# A nanobody against a thioredoxin domain-containing protein

Our target is a thioredoxin domain-containing protein from Heterotrichida, possibly just one domain of it.

Target sequence: MAFLGKILHSKAGNVSTSILSFKSPLLLYFSASWCPPCRSFTPILSEFYTKVNTPKKQCEIIFSTFDETKNDFDDYYEKMPWLTIPFEDKDIVINLAKKFEIESIPTLVLIDEKGNALSKSCRHEVTNKGVEALYSFKLLLSKN

Starting nanobody, numbered sequentially along the chain: EVQLVESGGGLVQAGGSLRLSCVASGIDIKTLVLAWYRQPPGNERDWVATIFGDYTYLADSVKGRFTVSRDNAKNTLYLQMNSLEPEDTATYYCWDLFNRIWGQGTLVTVSS

Predicted starting complex, target first:
């Protein structure tokens, strides 16, 4: 998990990256509070996350912020129920953005255990299919 | 060495216009995520605009008045500011998100 660092943050405290499972979909969410399309998409993604993870957890999302200040990051992350790369780990986020050639935000990337992108268009799937996007993600993961 | 140099600031009356420039050296701006921030006197830096690939993003407070663009041939980021108001008075900074480099800033003063 070197590409994610050692520690992620959650609403319930710190989480080791070693607990991440790749038997279920793992998605990286590139976003920022200054981005109007991101602010519109985050609640849609939150509804997806809540629905697919109730009653049993079936996917994980990790926020990768492009916010420049801690205050903006904290305010924006308050709206997210998932995990985040710590704000201080800016080098991790930048390296991931370069690796996946992120060209816009919001962008949602499905990744495998080796850190490869299985899909960079997951935002489109969530927007168009809602909870049914989960099956698309599971199918891509099984073919890897 | 990567550097960002802003210019085009100055004193302007309310309702006027200015065009700010941010010239990059040591790197090709085509591949960068570049932003404008502003710091009003005695306040924190506020986000103004970002150019990311072919997409542009603007703060709600400047939508319809400001435009962000770039000229890859001149390696320059622009901020076109129209219908300026006294609340737009600030030092304006160019920011390179990926290399985490600030320019030195250019002062814009809007008089009523």
């Amino acid at each position: 998990m070197a590409f994610l660092g050692k520690i992620l943050h959650s609403k319930a405290g710190n989480v080791s990256t070693s607990i991440l499972s790749f038997k279920s979909p793992l998605l990286l969410y590139f976003s920022a509070s200054w981005c109007p399309p991101c602010r519109s998409f985050t609640p849609i993604l939150s509804e997806f996350y809540t629905k697919v993870n109730t009653p049993k957890k079936q996917c994980e999302i990790i926020f990768s912020t492009f916010d420049e200040t801690k205050n903006d990051f904290d305010d924006y992350y308050e709206k997210m129920p998932w995990l985040t790369i710590p704000f201080e780990d800016k080098d991790i986020v930048i390296n991931l953005a370069k690796k996946f050639e992120i060209e816009s935000i919001p962008t949602l990337v499905l990744i495998d255990e080796k850190g490869n992108a299985l899909s960079k268009s997951c935002r489109h799937e969530v927007t168009n299919k809602g909870v049914e996007a989960l099956y698309s993600f599971k199918l891509l993961l099984s073919k890897n | 060495e990567v550097q960002l140099v802003e210019s085009g600031g100055g004193l302007v009356q309310a309702g006027g216009s200015l065009r700010l420039s941010c010239v990059a050296s040591g790197i090709d701006i085509k591949t960068l995520v570049l932003a404008w921030y502003r710091q009003p006197p005695g306040n924190e830096r506020d986000w103004v605009a970002t150019i990311f690939g072919d997409y542009t993003y603007l703060a709600d407070s400047v939508k319809g008045r400001f435009t962000v663009s770039r000229d890859n041939a001149k390696n320059t980021l622009y901020l076109q500011m129209n219908s300026l108001e006294p609340e737009d008075t600030a030092t304006y900074y160019c920011w390179d998100l990926f290399n985490r480099i600030w320019g030195q800033g250019t002062l814009v003063t809007v008089s009523s």

Every structure and binding outcome here is a computed prediction, and none has been measured.

## CDR2 and the surface around the target's W34 and F66

Trial 1 makes the edit F52N in the binder's CDR2. The phenylalanine lies against the target's F66 and along the loop formed by I102, E103, S104 and I105. Predicted binding is much weaker, and the starting design remains our incumbent, the best design so far. The variant has no reliable pose, so we cannot read its contacts. A small polar amide probably cannot replace a broad ring on this partly hydrophobic patch.

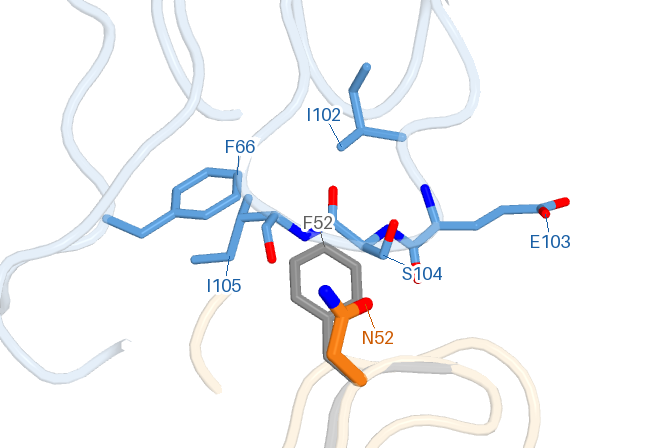
F52N laid onto the earlier pose beside the target's F66 and I102 to I105, with the old side chain gray, the new one orange and target residues blue. Here and below, any dashes link polar atoms that lie close in one sampled model; the text follows the consensus of the predictions, so the two can differ.

For trial 2 we move to T50N, also in CDR2, where the binder's threonine touches the target's W34. Here predicted binding is weaker, and the incumbent stays. Again the pose is uncertain. Asparagine lacks threonine's methyl group and may simply be a poorer neighbor for a tryptophan ring.

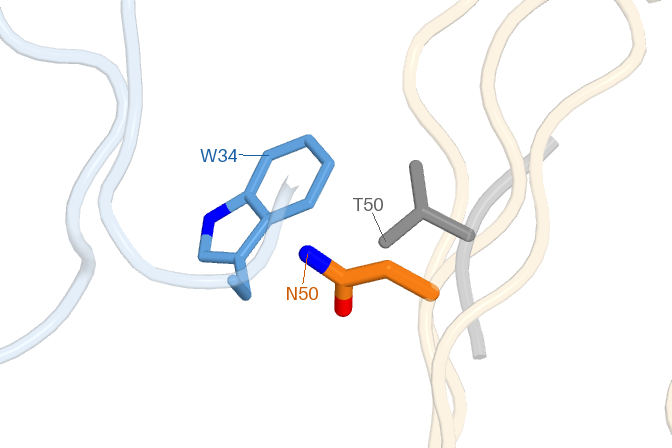
T50N and the target's W34.

Trial 3 takes the same threonine, still against W34, and makes T50K. Predicted binding is stronger, so this variant becomes the incumbent. The lysine keeps the W34 contact and forms a salt bridge with the target's E68. Nearby, the binder's V33 now meets W34 and F66, and its Y37 trades simple contact with E68 for a hydrogen bond. Lysine plausibly suits both neighbors, offering a hydrocarbon stem to the ring and a positive tip to the acid.

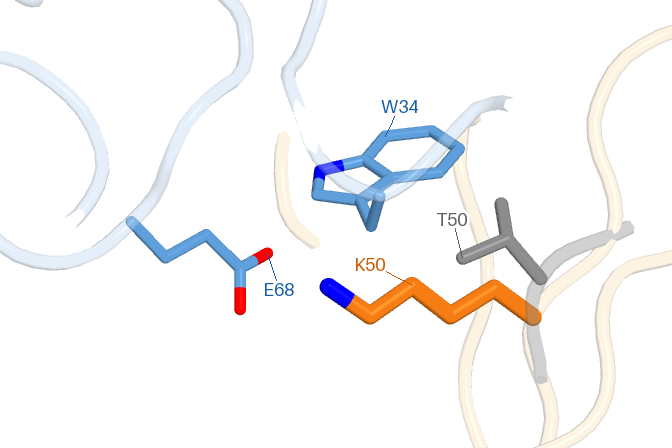
T50K with the target's W34 and E68.

In trial 4 the edit is F52R, replacing the binder ring that spans the target's F66 and the I102 to I105 loop. The result is far weaker predicted binding, and we keep F52. No dependable pose emerges. Arginine has plenty of size, so taken with the asparagine result, this suggests that the patch prefers a nonpolar ring to a polar or charged group.

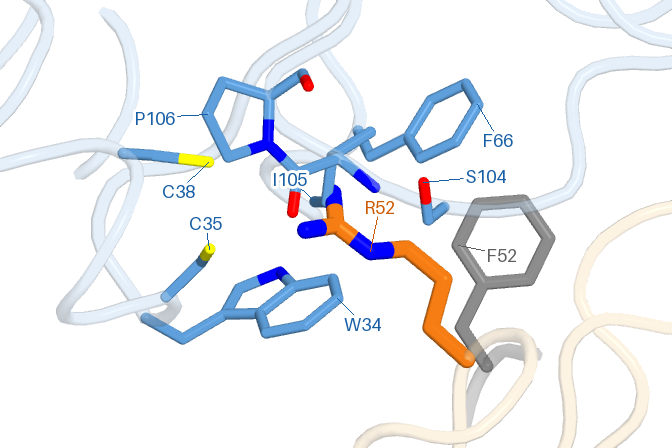
F52R laid onto the earlier pose, among target residues including W34, F66, S104 and I105.

## CDR3, CDR2 and the target's loops

Trial 5 takes us to CDR3 with L97M. In the incumbent, this leucine rests against the target's E68. The edit gives stronger predicted binding and is carried forward alongside T50K. Methionine stays in touch with E68 and also reaches the target's F66. The likely reason is shape: a longer, unbranched, flexible chain can extend to the aromatic ring while still lying beside the glutamate.

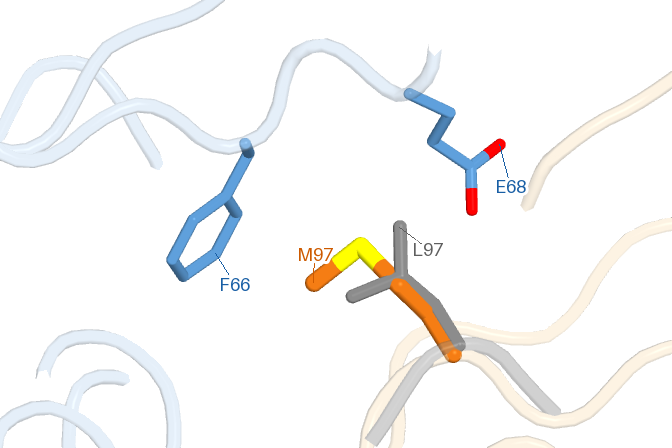
L97M with the target's F66 and E68.

Trial 6 is Y57F, back in CDR2. The binder's tyrosine covers the target's W34, C35 and P36, and the edit removes only its hydroxyl. Predicted binding comes out much weaker, so the tyrosine stays. With no trustworthy pose for the variant, the contacts cannot explain this. We might suspect the hydroxyl, but the tyrosine shows no hydrogen bond to the target that would support the idea.

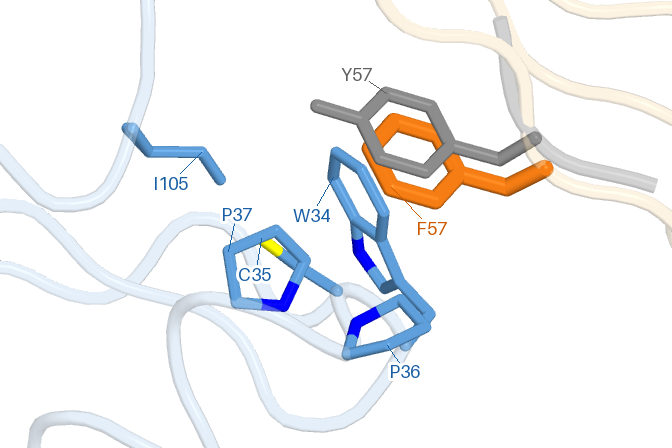
Y57F beside the target's W34, C35, P36, P37 and I105.

Trial 7, G53N, adds a side chain in CDR2 where the binder's glycine only grazes the target's E103. This makes predicted binding weaker, and the incumbent holds. The asparagine does form a hydrogen bond to the backbone of E103, but the one between the binder's Y37 and the target's E68 disappears. Perhaps accommodating the amide shifts the binder a little. Notice that a new hydrogen bond can come at a price elsewhere.

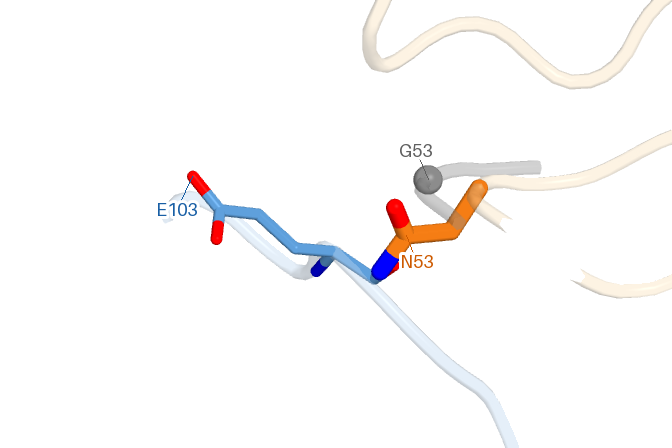
G53N and the target's E103.

In trial 8 we have W95Y in CDR3, where the binder's tryptophan donates a hydrogen bond to the target's E68. Predicted binding is far weaker, and W95 is retained. The tyrosine only brushes E68, without that bond. Although both residues are aromatic donors, they hold their donor atoms in different places. The tryptophan's larger ring may also support the neighboring binder side chains.

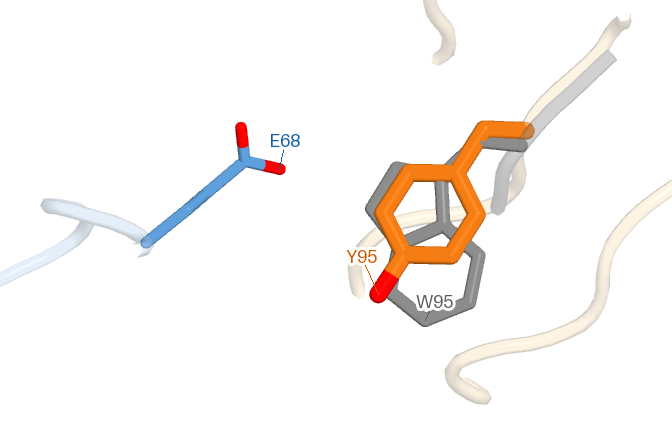
W95Y and the target's E68.

## CDR1 and CDR2 near the target's W34 and S104

Trial 9 brings in CDR1 with V33L. The binder's valine currently touches the target's F66. With leucine, predicted binding is stronger, and the edit joins T50K and L97M in the incumbent. The new side chain contacts both W34 and F66. One extra carbon probably lets it fill the space beside these target rings more completely, without bringing in a polar group.

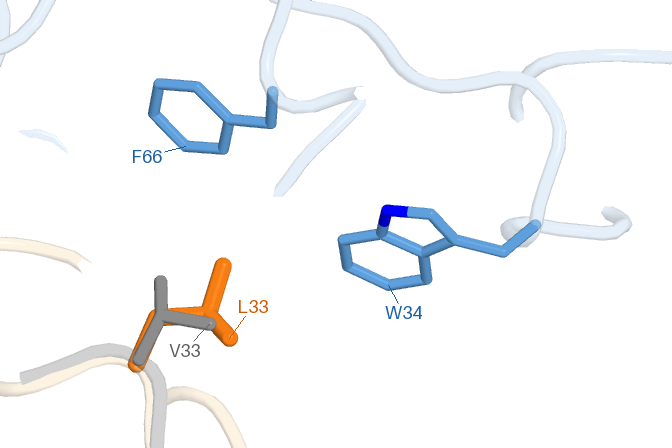
V33L with the target's W34 and F66.

Trial 10 is Y55D in CDR2, where the binder's tyrosine leans on the target's S104. We get stronger predicted binding, so the incumbent now carries V33L, T50K, Y55D and L97M. The aspartate makes only marginal contact with S104, and the contacts do not explain the gain. A small charged residue may suit this spot in the loop better than a bulky ring, but that is conjecture.

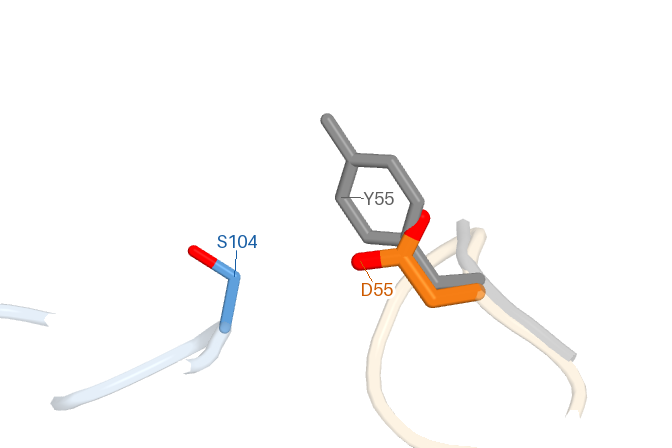
Y55D and the target's S104.

## The target's W34 to P36 stretch and its neighbors

Trial 11, K50T, restores the starting residue at position 50. In the present incumbent, the binder's lysine lies against the target's W34, and its earlier salt bridge to E68 is no longer evident. Predicted binding is much weaker, and we keep the lysine. Threonine still touches W34. The binder's W95 and W102 settle against E68, while its F98 loses the target's F66. So lysine outperforms threonine in two backgrounds, perhaps through its reach and its charge near E68, even without a steady salt bridge.

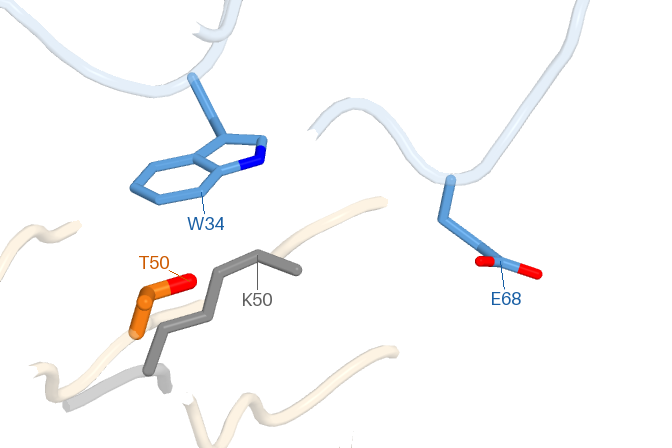
K50T with the target's W34 and E68.

Trial 12 puts Y57L in place of the binder ring that covers the target's W34, C35 and P36. Far weaker predicted binding leaves the incumbent unchanged. Leucine holds on to W34 alone. The binder's framework residue W47 also loses W34, although F52 picks up the target's I105. Hydrophobicity by itself seems insufficient here, probably because a compact branched chain cannot cover the stretch as a flat ring does.

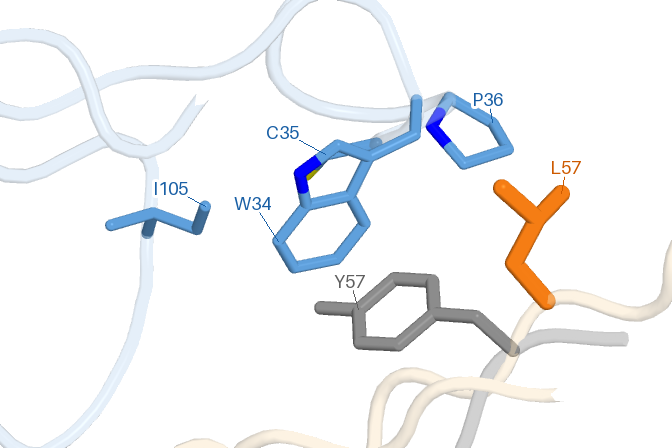
Y57L beside the target's W34, C35, P36 and I105.

Trial 13 repeats Y57F, now in a binder that carries V33L and Y55D. As before, the tyrosine lies across the target's W34, C35 and P36. This time predicted binding is essentially unchanged, and the incumbent keeps its tyrosine. Phenylalanine preserves the same contacts, which suggests that the ring does the work and the hydroxyl is dispensable in this background. Why does trial 6 differ? The intervening edits may steady the interface, or the uncertain pose there may have exaggerated the loss. We cannot separate those explanations.

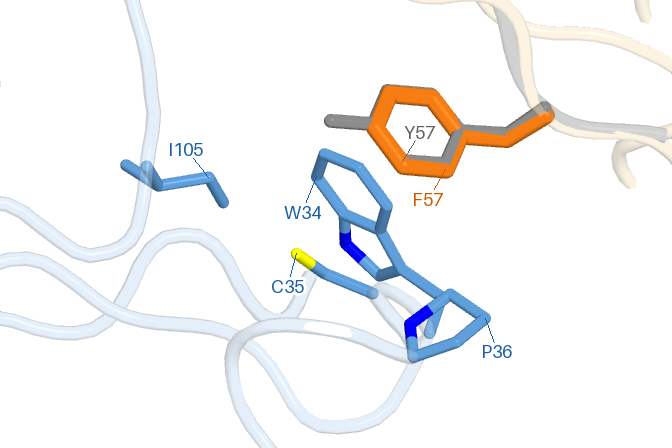
Y57F beside the target's W34, C35, P36 and I105.

Trial 14 is G53T, at the binder glycine that just skims the target's E103. Predicted binding stays about level, so the edit is not carried forward. Like asparagine, threonine hydrogen bonds to the E103 backbone. The binder's T31 also gains contact with E103, and F52 with I105. Neither side chain tried here turns that bond into an advantage, possibly because it only replaces a bond to water, or because the loop gives up some of glycine's freedom.

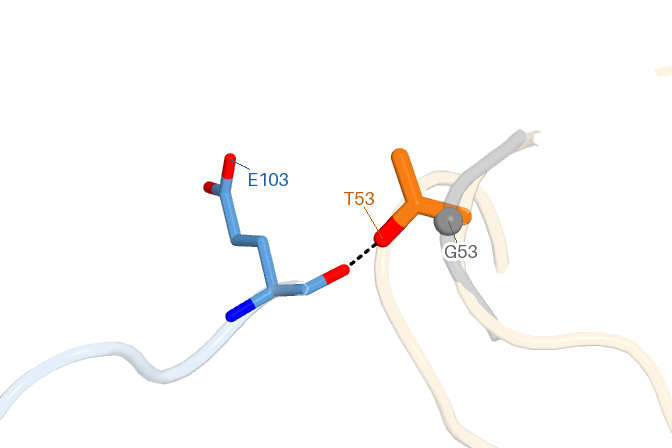
G53T and the target's E103.

## Around the target's E68 and W34

In trial 15, K50I swaps the binder's lysine, which lies along the target's W34, for a branched hydrocarbon. Predicted binding is weaker, and K50 stays. Isoleucine keeps the W34 contact, and the binder's W95 moves against E68. Meanwhile the binder's R100 abandons its salt bridge with the target's D91 for one with E68, coming close to the target's positively charged K90. One reading is that, without the lysine, the acid draws in another cation and disturbs CDR3. Since threonine and isoleucine both touch W34, that contact alone cannot account for lysine's advantage.

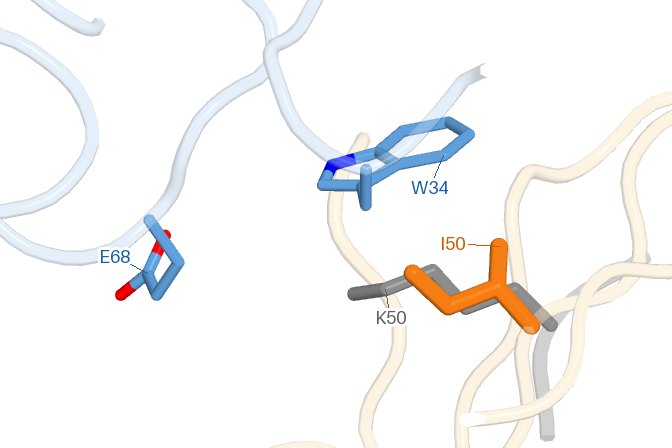
K50I with the target's W34 and E68.

Trial 16 makes W95T in CDR3. By now the binder's tryptophan has only a glancing contact with the target's E68. The outcome is weaker predicted binding, and the tryptophan remains. Threonine makes no lasting contact with the target, and the losses spread: the binder's L33 and M97 both leave F66, and its F98 leaves A97. This suggests that W95 props up the residues that do meet the target, a role that would also fit the tyrosine result.

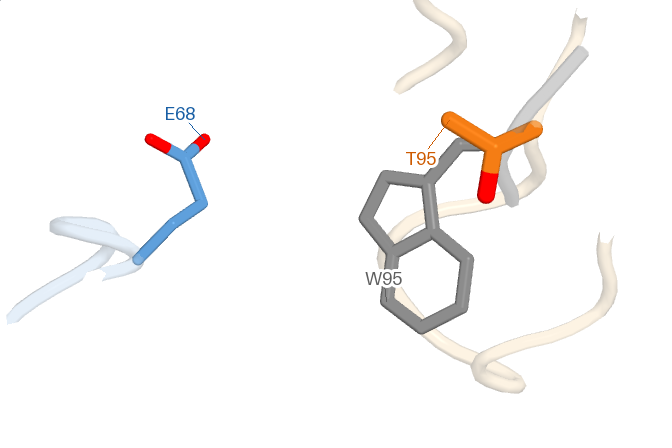
W95T and the target's E68.

Trial 17 is Y57I, again replacing the binder's ring over the target's W34, C35 and P36. Predicted binding is much weaker, so the incumbent stands. Isoleucine reaches W34 and P36 but misses C35. As with leucine, the likely shortfall is the lack of a broad, flat face to lay across the whole stretch.

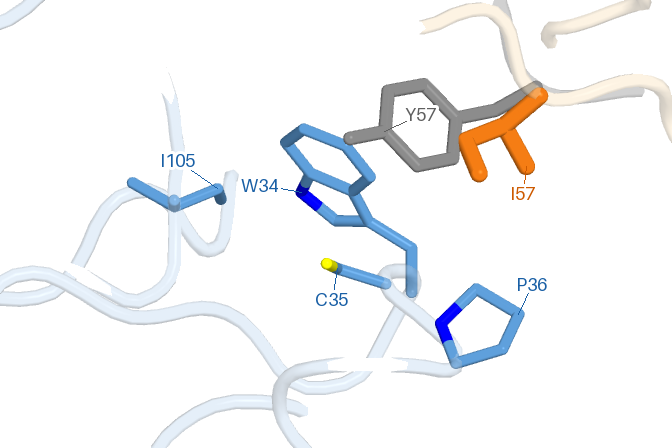
Y57I beside the target's W34, C35, P36 and I105.

Trial 18, Y57R, offers that same W34 to P36 surface a long, positively charged side chain in place of the binder's tyrosine. Here too predicted binding is far weaker, and Y57 stays. The variant yields no pose we can rely on. Arginine has a flat end, but its charge and flexibility probably make it a poor substitute for an aromatic ring on this largely nonpolar surface.

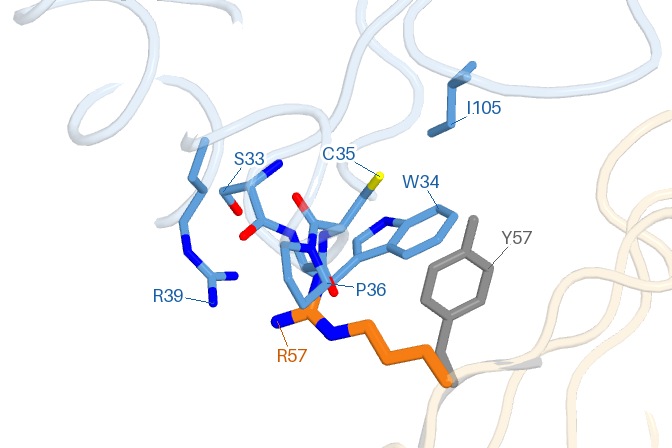
Y57R laid onto the earlier pose, near target residues including W34, C35, P36 and R39.

## What this target wants from a binder

The best design overall is the incumbent from trial 10, carrying V33L, T50K, Y55D and L97M. Its predicted binding is much stronger than that of the starting nanobody, and its interface is modelled with confidence.

Final sequence: EVQLVESGGGLVQAGGSLRLSCVASGIDIKTLLLAWYRQPPGNERDWVAKIFGDDTYLADSVKGRFTVSRDNAKNTLYLQMNSLEPEDTATYYCWDMFNRIWGQGTLVTVSS

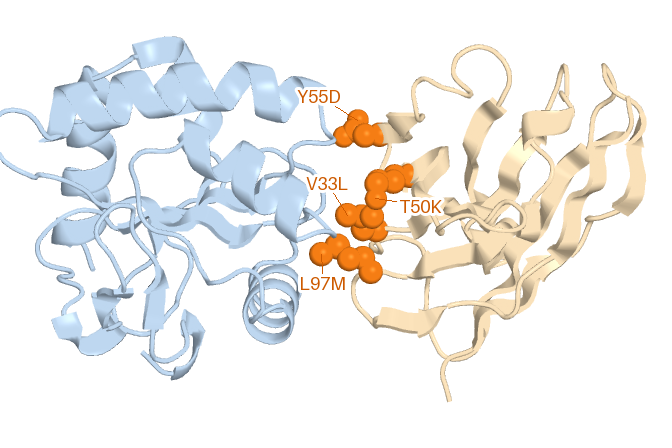
The whole final complex, with the target pale blue, the binder pale orange and the side chains that differ from the start as orange spheres.

The predictions favor a binder that covers the target's W34 and F66 with well-fitted nonpolar surface. The binder's L33 touches both, W47 and the stem of K50 meet W34, and M97 and F98 meet F66. At positions 33 and 97, leucine and methionine do better than the shorter residues they replace.

They also favor aromatic rings in CDR2. The binder's F52 spans the target's F66 and I102 to S104, and its Y57 covers W34 to P36. Phenylalanine can stand in at position 57, but only in one of the two backgrounds tried.

Lysine is the preferred residue of those tried at position 50, plausibly for its length and its charge near the target's E68. Tryptophan is preferred at 95, even with little direct contact. Aspartate does better than tyrosine at 55 for reasons we cannot see, and glycine suffices at 53. In CDR3, the binder's F98 also touches the target's A97, N99 hydrogen bonds to K98, and R100 pairs with D91 while resting on I94, though no trial edits these positions.

Finally, the predictions argue against asparagine or arginine at 52, branched aliphatic residues or arginine at 57, shorter neutral residues at 50 and smaller side chains at 95. They give no reason to build out position 53 just to gain a hydrogen bond.